# A minibinder for a DUF2750 domain-containing protein

Our target is a DUF2750 domain-containing protein from Gammaproteobacteria.

Here is its sequence: MTTAINPPAVLGEDEDANYQLFLEQVQHTGQVWGLHGEDGWALCPSVEFEETEVFPFWSDERYAAALCTDEWSTYKPKAISLQDFATEWLPGIHEDNAMVGPNWDTEMSGLELEPADMAAALSAD

And here is the starting minibinder: SKREAMRELREIFRKAPDKREAIIKTAKIGLELAEDEKLRRRLISAYETAEKNLDPTQIQYYQTFLVRIAAKDVDVLKRVIEILREMMR

The two are predicted to dock like this:
């Protein structure tokens, strides 16, 4: 149990490490953070798949808040319970044929995952 | 470095007086430089959308996309930045 009881103040640059931190932290806190604005939740086109969108999520409010600058300045961090995330959000995003992006850094670098893969990872012990 | 180039492009977008025009120019220059067919198809789509019908609510959406997609070919990204900076002085 060496995972982040005290998570780092800022995300590093390693996308895989940021994803592992996401998994550990959301299970610890029971919360997932998205960015929410006047027009809904933040999303962008996938760079891996055509005609596909990606919803980014963070394991700590501070990580999400760090992206609320420039073109994303109208967004605010908003919490989602881990239970709602796993039972409603991931299935709904899957039904929309969209992807999830865990713990993207301030340069918007990060992984794009199928919701089912993230759901499986959250279910693993 | 890729990360530094991504930051530089984001700064160009931040400082651009016309966000729509910056998106259009970035997509067009990237398309002229890219040789990878998959990358070219994505840039063509972005360019055509921005030229025809980019409204203010889509600026964040396409700026984010352009930064992330251009980073898949760092050499192209760096050249796009050089050209954009020369056009903006």
């Amino acid at each position: 149990m060496t995972t982040a009881i005290n998570p780092p103040a800022v995300l590093g640059e390693d996308e895989d490490a940021n994803y592992q931190l996401f998994l550990e932290q959301v299970q610890h806190t029971g919360q997932v953070w998205g960015l929410h604005g006047e027009d809904g939740w933040a999303l962008c086109p996938s760079v891996e798949f055509e005609e596909t969108e990606v919803f980014p999520f963070w394991s700590d409010e501070r990580y999400a808040a760090a992206l609320c600058t420039d073109e994303w300045s109208t967004y605010k961090p908003k919490a989602i319970s881990l239970q709602d995330f796993a039972t409603e959000w991931l299935p709904g995003i899957h039904e929309d044929n969209a992807m999830v992006g865990p713990n993207w850094d301030t340069e918007m670098s990060g992984l794009e995952l199928e919701p089912a893969d993230m759901a499986a990872a959250l279910s693993a012990d | 470095s890729k990360r530094e180039a991504m930051r530089e492009l984001r700064e160009i977008f931040r400082k651009a007086p016309d966000k729509r025009e910056a998106i259009i120019k970035t997509a067009k220059i990237g398309l002229e430089l890219a040789e990878d067919e998959k990358l070219r198809r994505r840039l063509i789509s972005a360019y055509e959308t921005a030229e025809k019908n980019l409204d203010p609510t889509q600026i964040q959406y396409y700026q984010t996309f352009l930064v992330r997609i251009a980073a898949k070919d760092v050499d192209v990204l760096k050249r796009v930045i050089e050209i954009l900076r020369e056009m903006m002085r």

Every structure and outcome you will meet here is a computed prediction, and none comes from an experiment.

## Helix 4 near the target's C44 and W72

We begin on the binder's helix 4, with T64F. The threonine rests against the target's C44, W72 and M108, and hydrogen bonds to that tryptophan. With phenylalanine in its place, predicted binding is reduced, so the starting design remains the running best. The mutant has no reliable bound structure, but a large ring probably crowds this spot, and it cannot supply the hydroxyl's hydrogen bond.

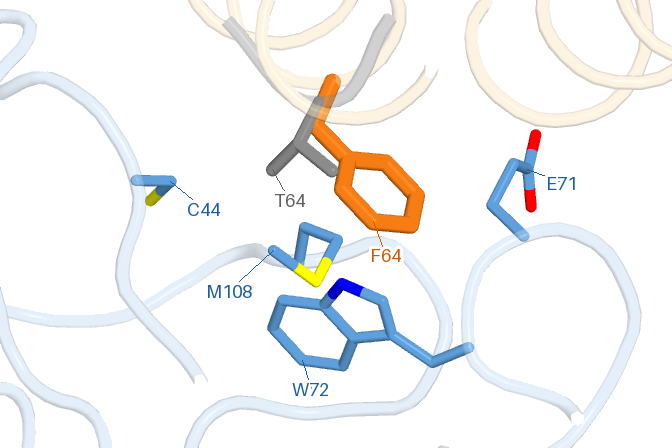
T64F near target C44, E71, W72 and M108, with the old side chain in gray, the new one in orange and target residues in blue. Dashes in these pictures mark polar contacts in a single prediction; a bond that most other predictions lack is treated as absent in the text.

One turn back along the helix, consider Y61H. The tyrosine lies against the target's L43, C44, P45 and E53, with a hydrogen bond to E53. This mutant underperforms in silico and is set aside. Its placement on the target is uncertain, so we can only suppose that histidine keeps the rigidity of a ring while lacking tyrosine's reach.

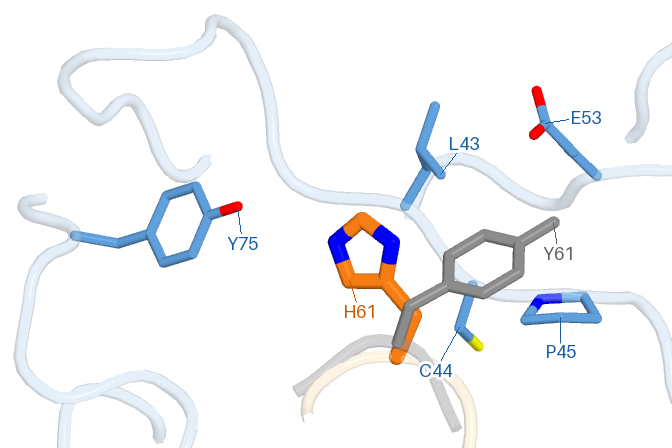
Y61H among target L43, C44, P45, E53 and Y75.

Now take T64L, which again replaces the threonine touching target C44, W72 and M108. The change is predicted to destabilize the complex, and threonine stays. Once more, no dependable pose emerges. Two larger, purely hydrophobic side chains have fared alike, which suggests that this position needs small size, a hydroxyl for target W72, or both.

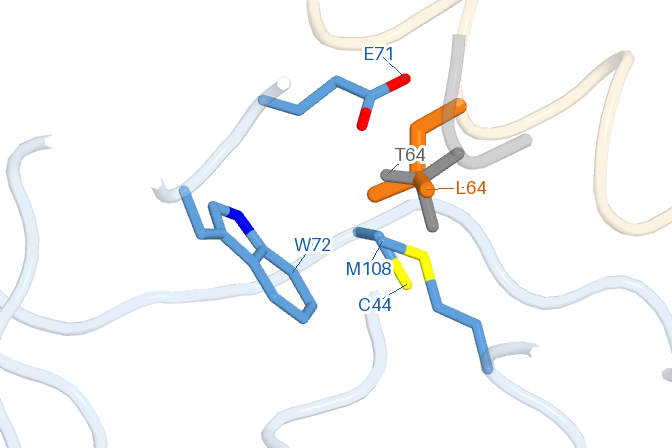
T64L beside target C44, E71, W72 and M108.

What about Y61Q? It removes the same tyrosine that meets target L43, C44, P45 and E53. Predicted binding is greatly improved, and this mutant becomes the running best. Glutamine keeps only the contacts with L43 and C44, but hydrogen bonds appear elsewhere: binder T57 to target D39, binder R42 to the backbone of target V47, and binder Q60 to the backbone of target E71. A slim, flexible side chain may let the whole binder settle against these loops in a way a ring does not.

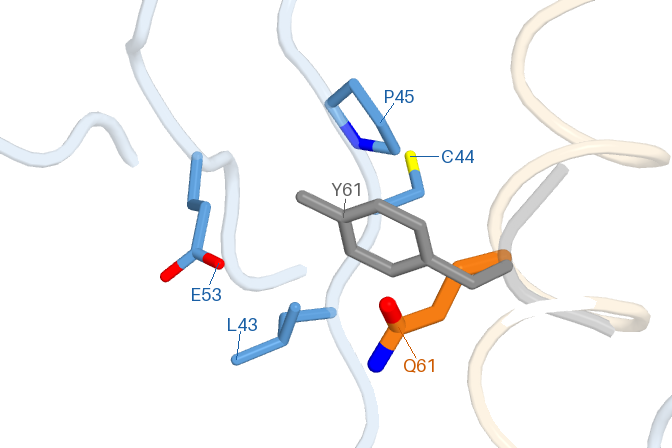
Y61Q with target L43, C44, P45 and E53.

Next door, Q60F replaces the glutamine that now leans on target E71 and bonds to its backbone. In silico, the mutant underperforms the running best, and we leave it behind. The phenylalanine touches target E71 and Y75, while binder R10 loses its salt bridge to target D70. Perhaps the ring is bulky enough to disturb how this acidic loop meets the binder.

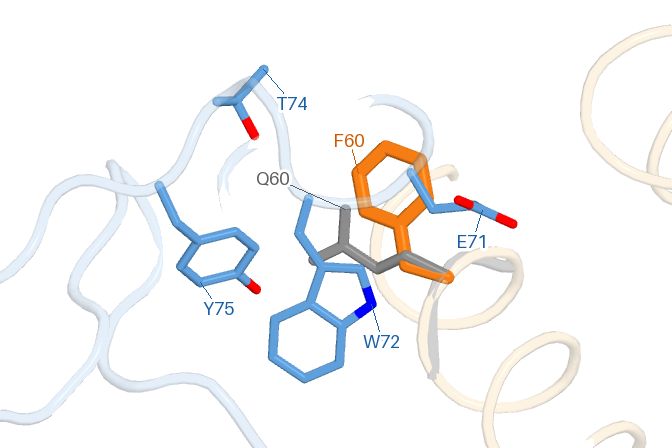
Q60F alongside target E71, W72, T74 and Y75.

## The arginines of helices 1 and 3

Let's cross to helix 1 for R7Y. This arginine lies along target E107 and forms a salt bridge with it. Predicted binding is sharply reduced, so the change is dropped. We have no trustworthy pose to inspect, but tyrosine carries no positive charge, and losing the pairing with that glutamate is the likely cost.

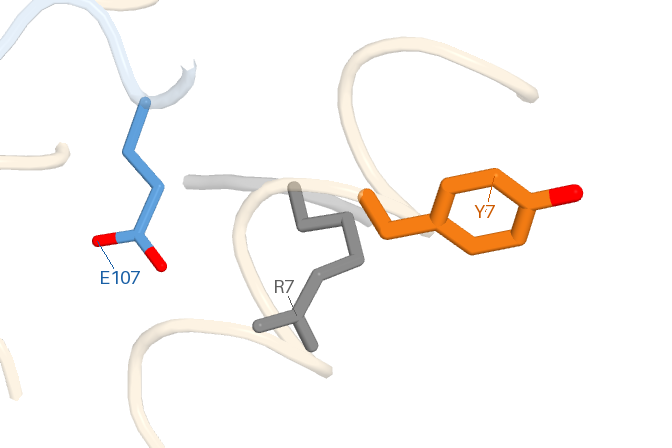
R7Y next to target E107.

On helix 3, R42D changes an arginine that touches target E50 and hydrogen bonds to the backbone of target S46 and V47. It is predicted to destabilize the complex severely, and we keep the arginine. The mutant cannot be placed with confidence. Plausibly, aspartate is too short to reach the loop, cannot donate those hydrogen bonds, and brings negative charge to an already acidic surface.

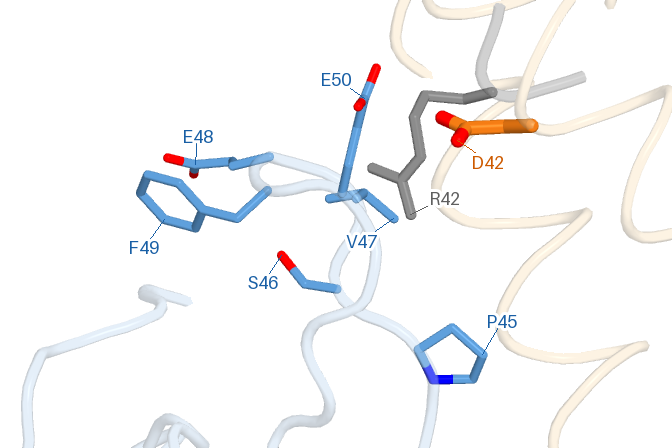
R42D by the target loop running from P45 to E50.

## Helix 4 along the target's V47 and E71 loops

Back on helix 4, I69L swaps an isoleucine resting on target V47 for its isomer. The mutant outperforms the running best in silico and takes its place, so we now carry Y61Q and I69L. Yet the leucine only grazes V47, and the contacts don't explain the gain. Leucine's greater preference for helices is one possible contribution.

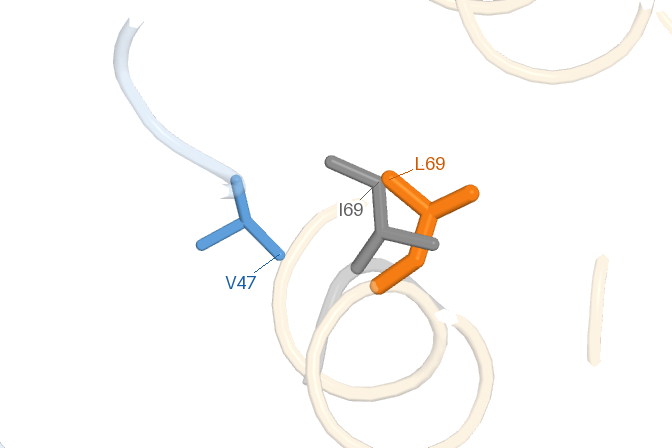
I69L near target V47.

A turn away, F65L replaces a phenylalanine that covers target P45, S46 and V47. Here predicted binding is greatly reduced, and phenylalanine stays. Leucine still reaches P45 and V47 but misses S46. Elsewhere, binder M6 leaves target S109, binder K72 leaves target V47, and binder R41 loses its salt bridge with target E50. The broad ring seems to seat this loop in a way that supports the wider interface.

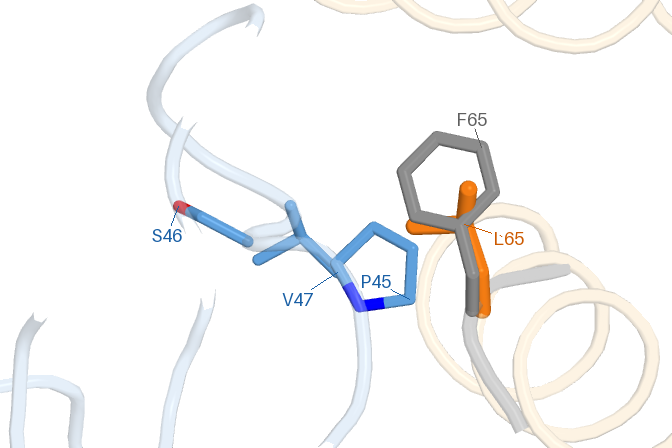
F65L with target P45, S46 and V47.

We return to position 60 with Q60I. In the running best, the glutamine simply rests against target E71. The change is predicted to stabilize the complex, and it joins the two we already carry. Isoleucine keeps the E71 contact and adds target W72. Remember that phenylalanine reached Y75 instead: a compact, branched hydrophobic group may fit beside the tryptophan where a ring fits poorly.

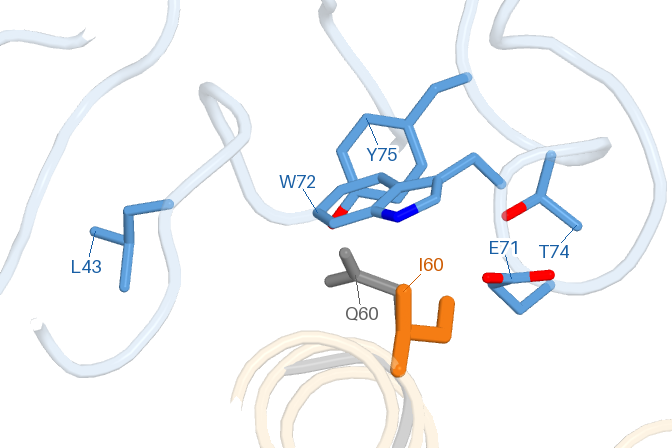
Q60I among target L43, E71, W72, T74 and Y75.

Now try Q61W, at the glutamine lying against target L43 and C44. This mutant underperforms by a wide margin in silico and is not kept. Tryptophan touches target A42, C44, W72 and Y75, and hydrogen bonds to Y75. Meanwhile, binder T64 loses its hydrogen bond to target W72, and binder R10 gains contact with target E107 but loses a salt bridge to target E71. The large ring apparently makes its own contacts at the expense of more useful ones.

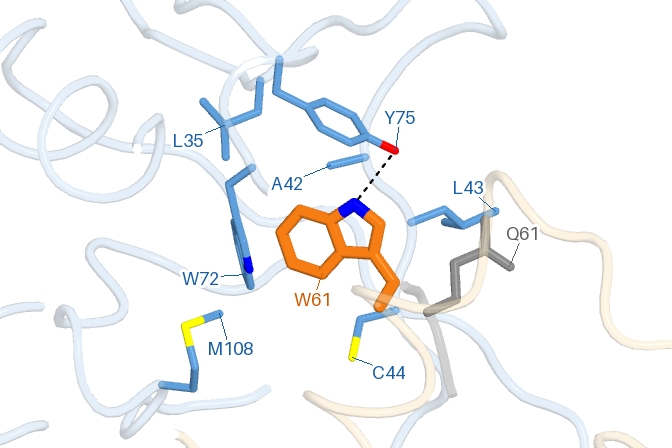
Q61W with surrounding target residues, including A42, L43, C44, W72 and Y75.

With L69F, we change the leucine that, in the running best, sits against target V47. Predicted binding is reduced, so leucine remains. The phenylalanine only brushes V47, and binder M6 picks up a contact with target E107. Those contacts offer no clear explanation, though the extra bulk seems to buy no useful packing on the valine.

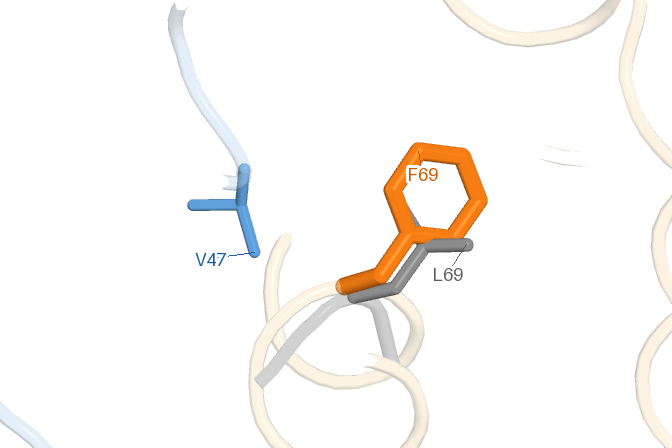
L69F beside target V47.

## Around the target's D105 and E112

Still on helix 4, we come to R68P. The arginine lies against target W104 and M108, hydrogen bonds to the backbone of target M108 and G110, and forms a salt bridge with target E112. The change is predicted to destabilize the complex greatly, and the running best stands. No convincing bound arrangement emerges. Proline cannot make those polar contacts and probably distorts the helix too, and this mutant cannot separate the two effects.

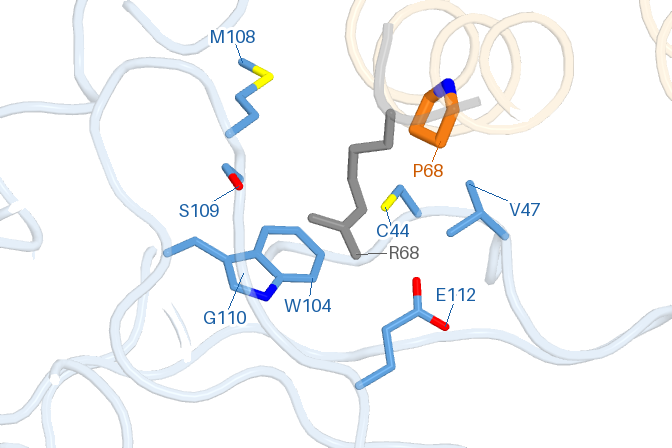
R68P laid onto the earlier design's pose, near target W104, M108, G110 and E112.

Near the start of helix 1, R3Y replaces an arginine that touches target E13 and E107 and forms salt bridges with target E13 and D105. The mutant underperforms in silico, so arginine stays. Tyrosine still touches both glutamates, and it hydrogen bonds to target S109 and the backbone of E13. Both salt bridges are gone, however, and neutral hydrogen bonds seem a poor exchange on so acidic a patch.

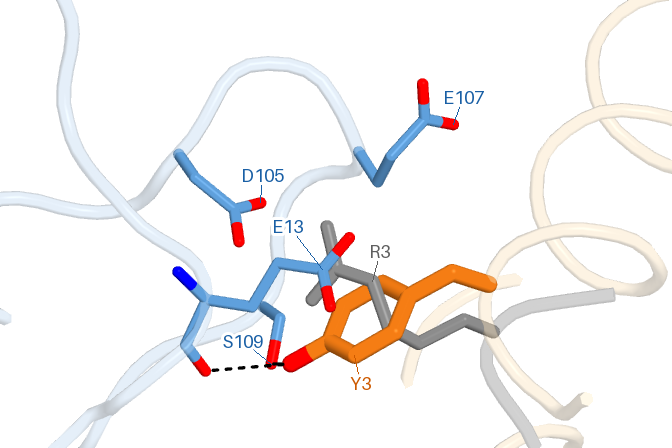
R3Y among target E13, D105, E107 and S109.

## Helix 5 and the binding face of helix 4

L77F takes us to helix 5, where the leucine has no lasting contact with the target. Predicted binding is strongly reduced, and we discard the change. Phenylalanine makes no consistent contact either, yet the interface shifts. Binder Y62 leaves target P45, while binder K38, Q63 and R68 gain packing against target E50, E71 and E112, respectively. The cause is presumably indirect, perhaps a larger side chain altering how the binder's helices fit together.

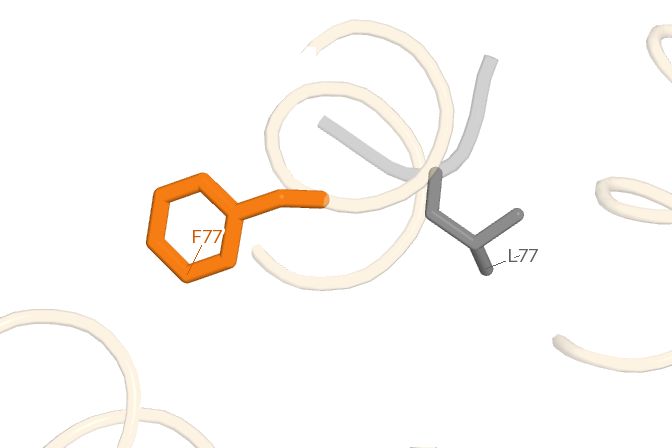
L77F in the binder, with no target residue close enough to be drawn.

On helix 4, Q61F again replaces the glutamine beside target L43 and C44. It is predicted to destabilize the complex, and glutamine is retained. Phenylalanine keeps both contacts and adds target W72, so the contacts alone don't account for the result. Still, every ring tried here fares worse than glutamine, which suggests a preference for a slender, flexible, polar side chain.

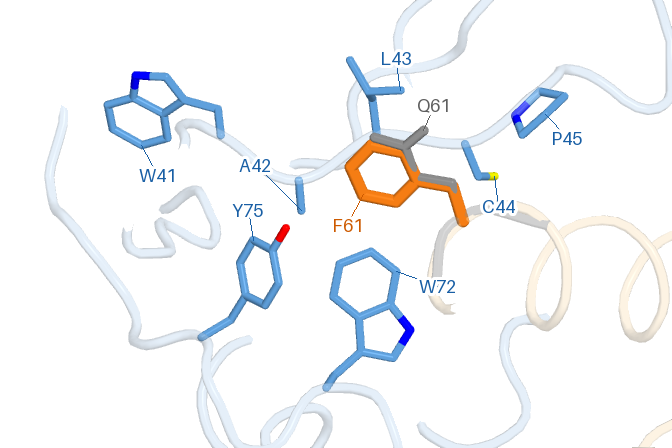
Q61F with nearby target residues, including L43, C44, P45, W72 and Y75.

## The interface as a whole

The best design overall carries Q60I, Y61Q and I69L. It far outperforms the start in silico, and its interface is predicted with confidence.

Here is its sequence: SKREAMRELREIFRKAPDKREAIIKTAKIGLELAEDEKLRRRLISAYETAEKNLDPTQIIQYQTFLVRLAAKDVDVLKRVIEILREMMR

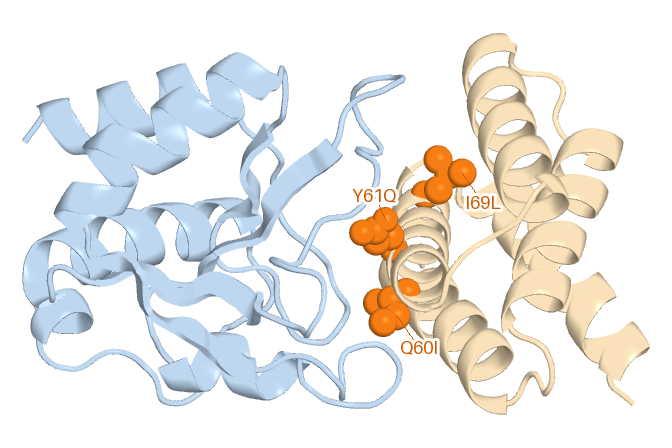
The whole final complex, with the target in pale blue, the binder in pale orange and the side chains that differ from the start as orange spheres.

So what does this target want? It presents loops that mix acidic and hydrophobic residues, and the predictions favor a closely fitted helix 4 flanked by positive charge. On that binder helix, they favor a compact hydrophobic isoleucine at 60, a flexible glutamine at 61 and a small threonine at 64 that bonds to target W72. They also prefer a broad phenylalanine at 65, over target P45 to V47, and leucine at 69.

Around that core, the predictions favor binder arginines at 3, 7, 42 and 68, where they meet the target's carboxylates and loop backbone. They argue against removing or reversing those charges, placing proline in helix 4, shrinking binder position 65 or enlarging 64. They also disfavor aromatic rings at binder positions 60, 61, 69 and 77, even when a ring adds contacts.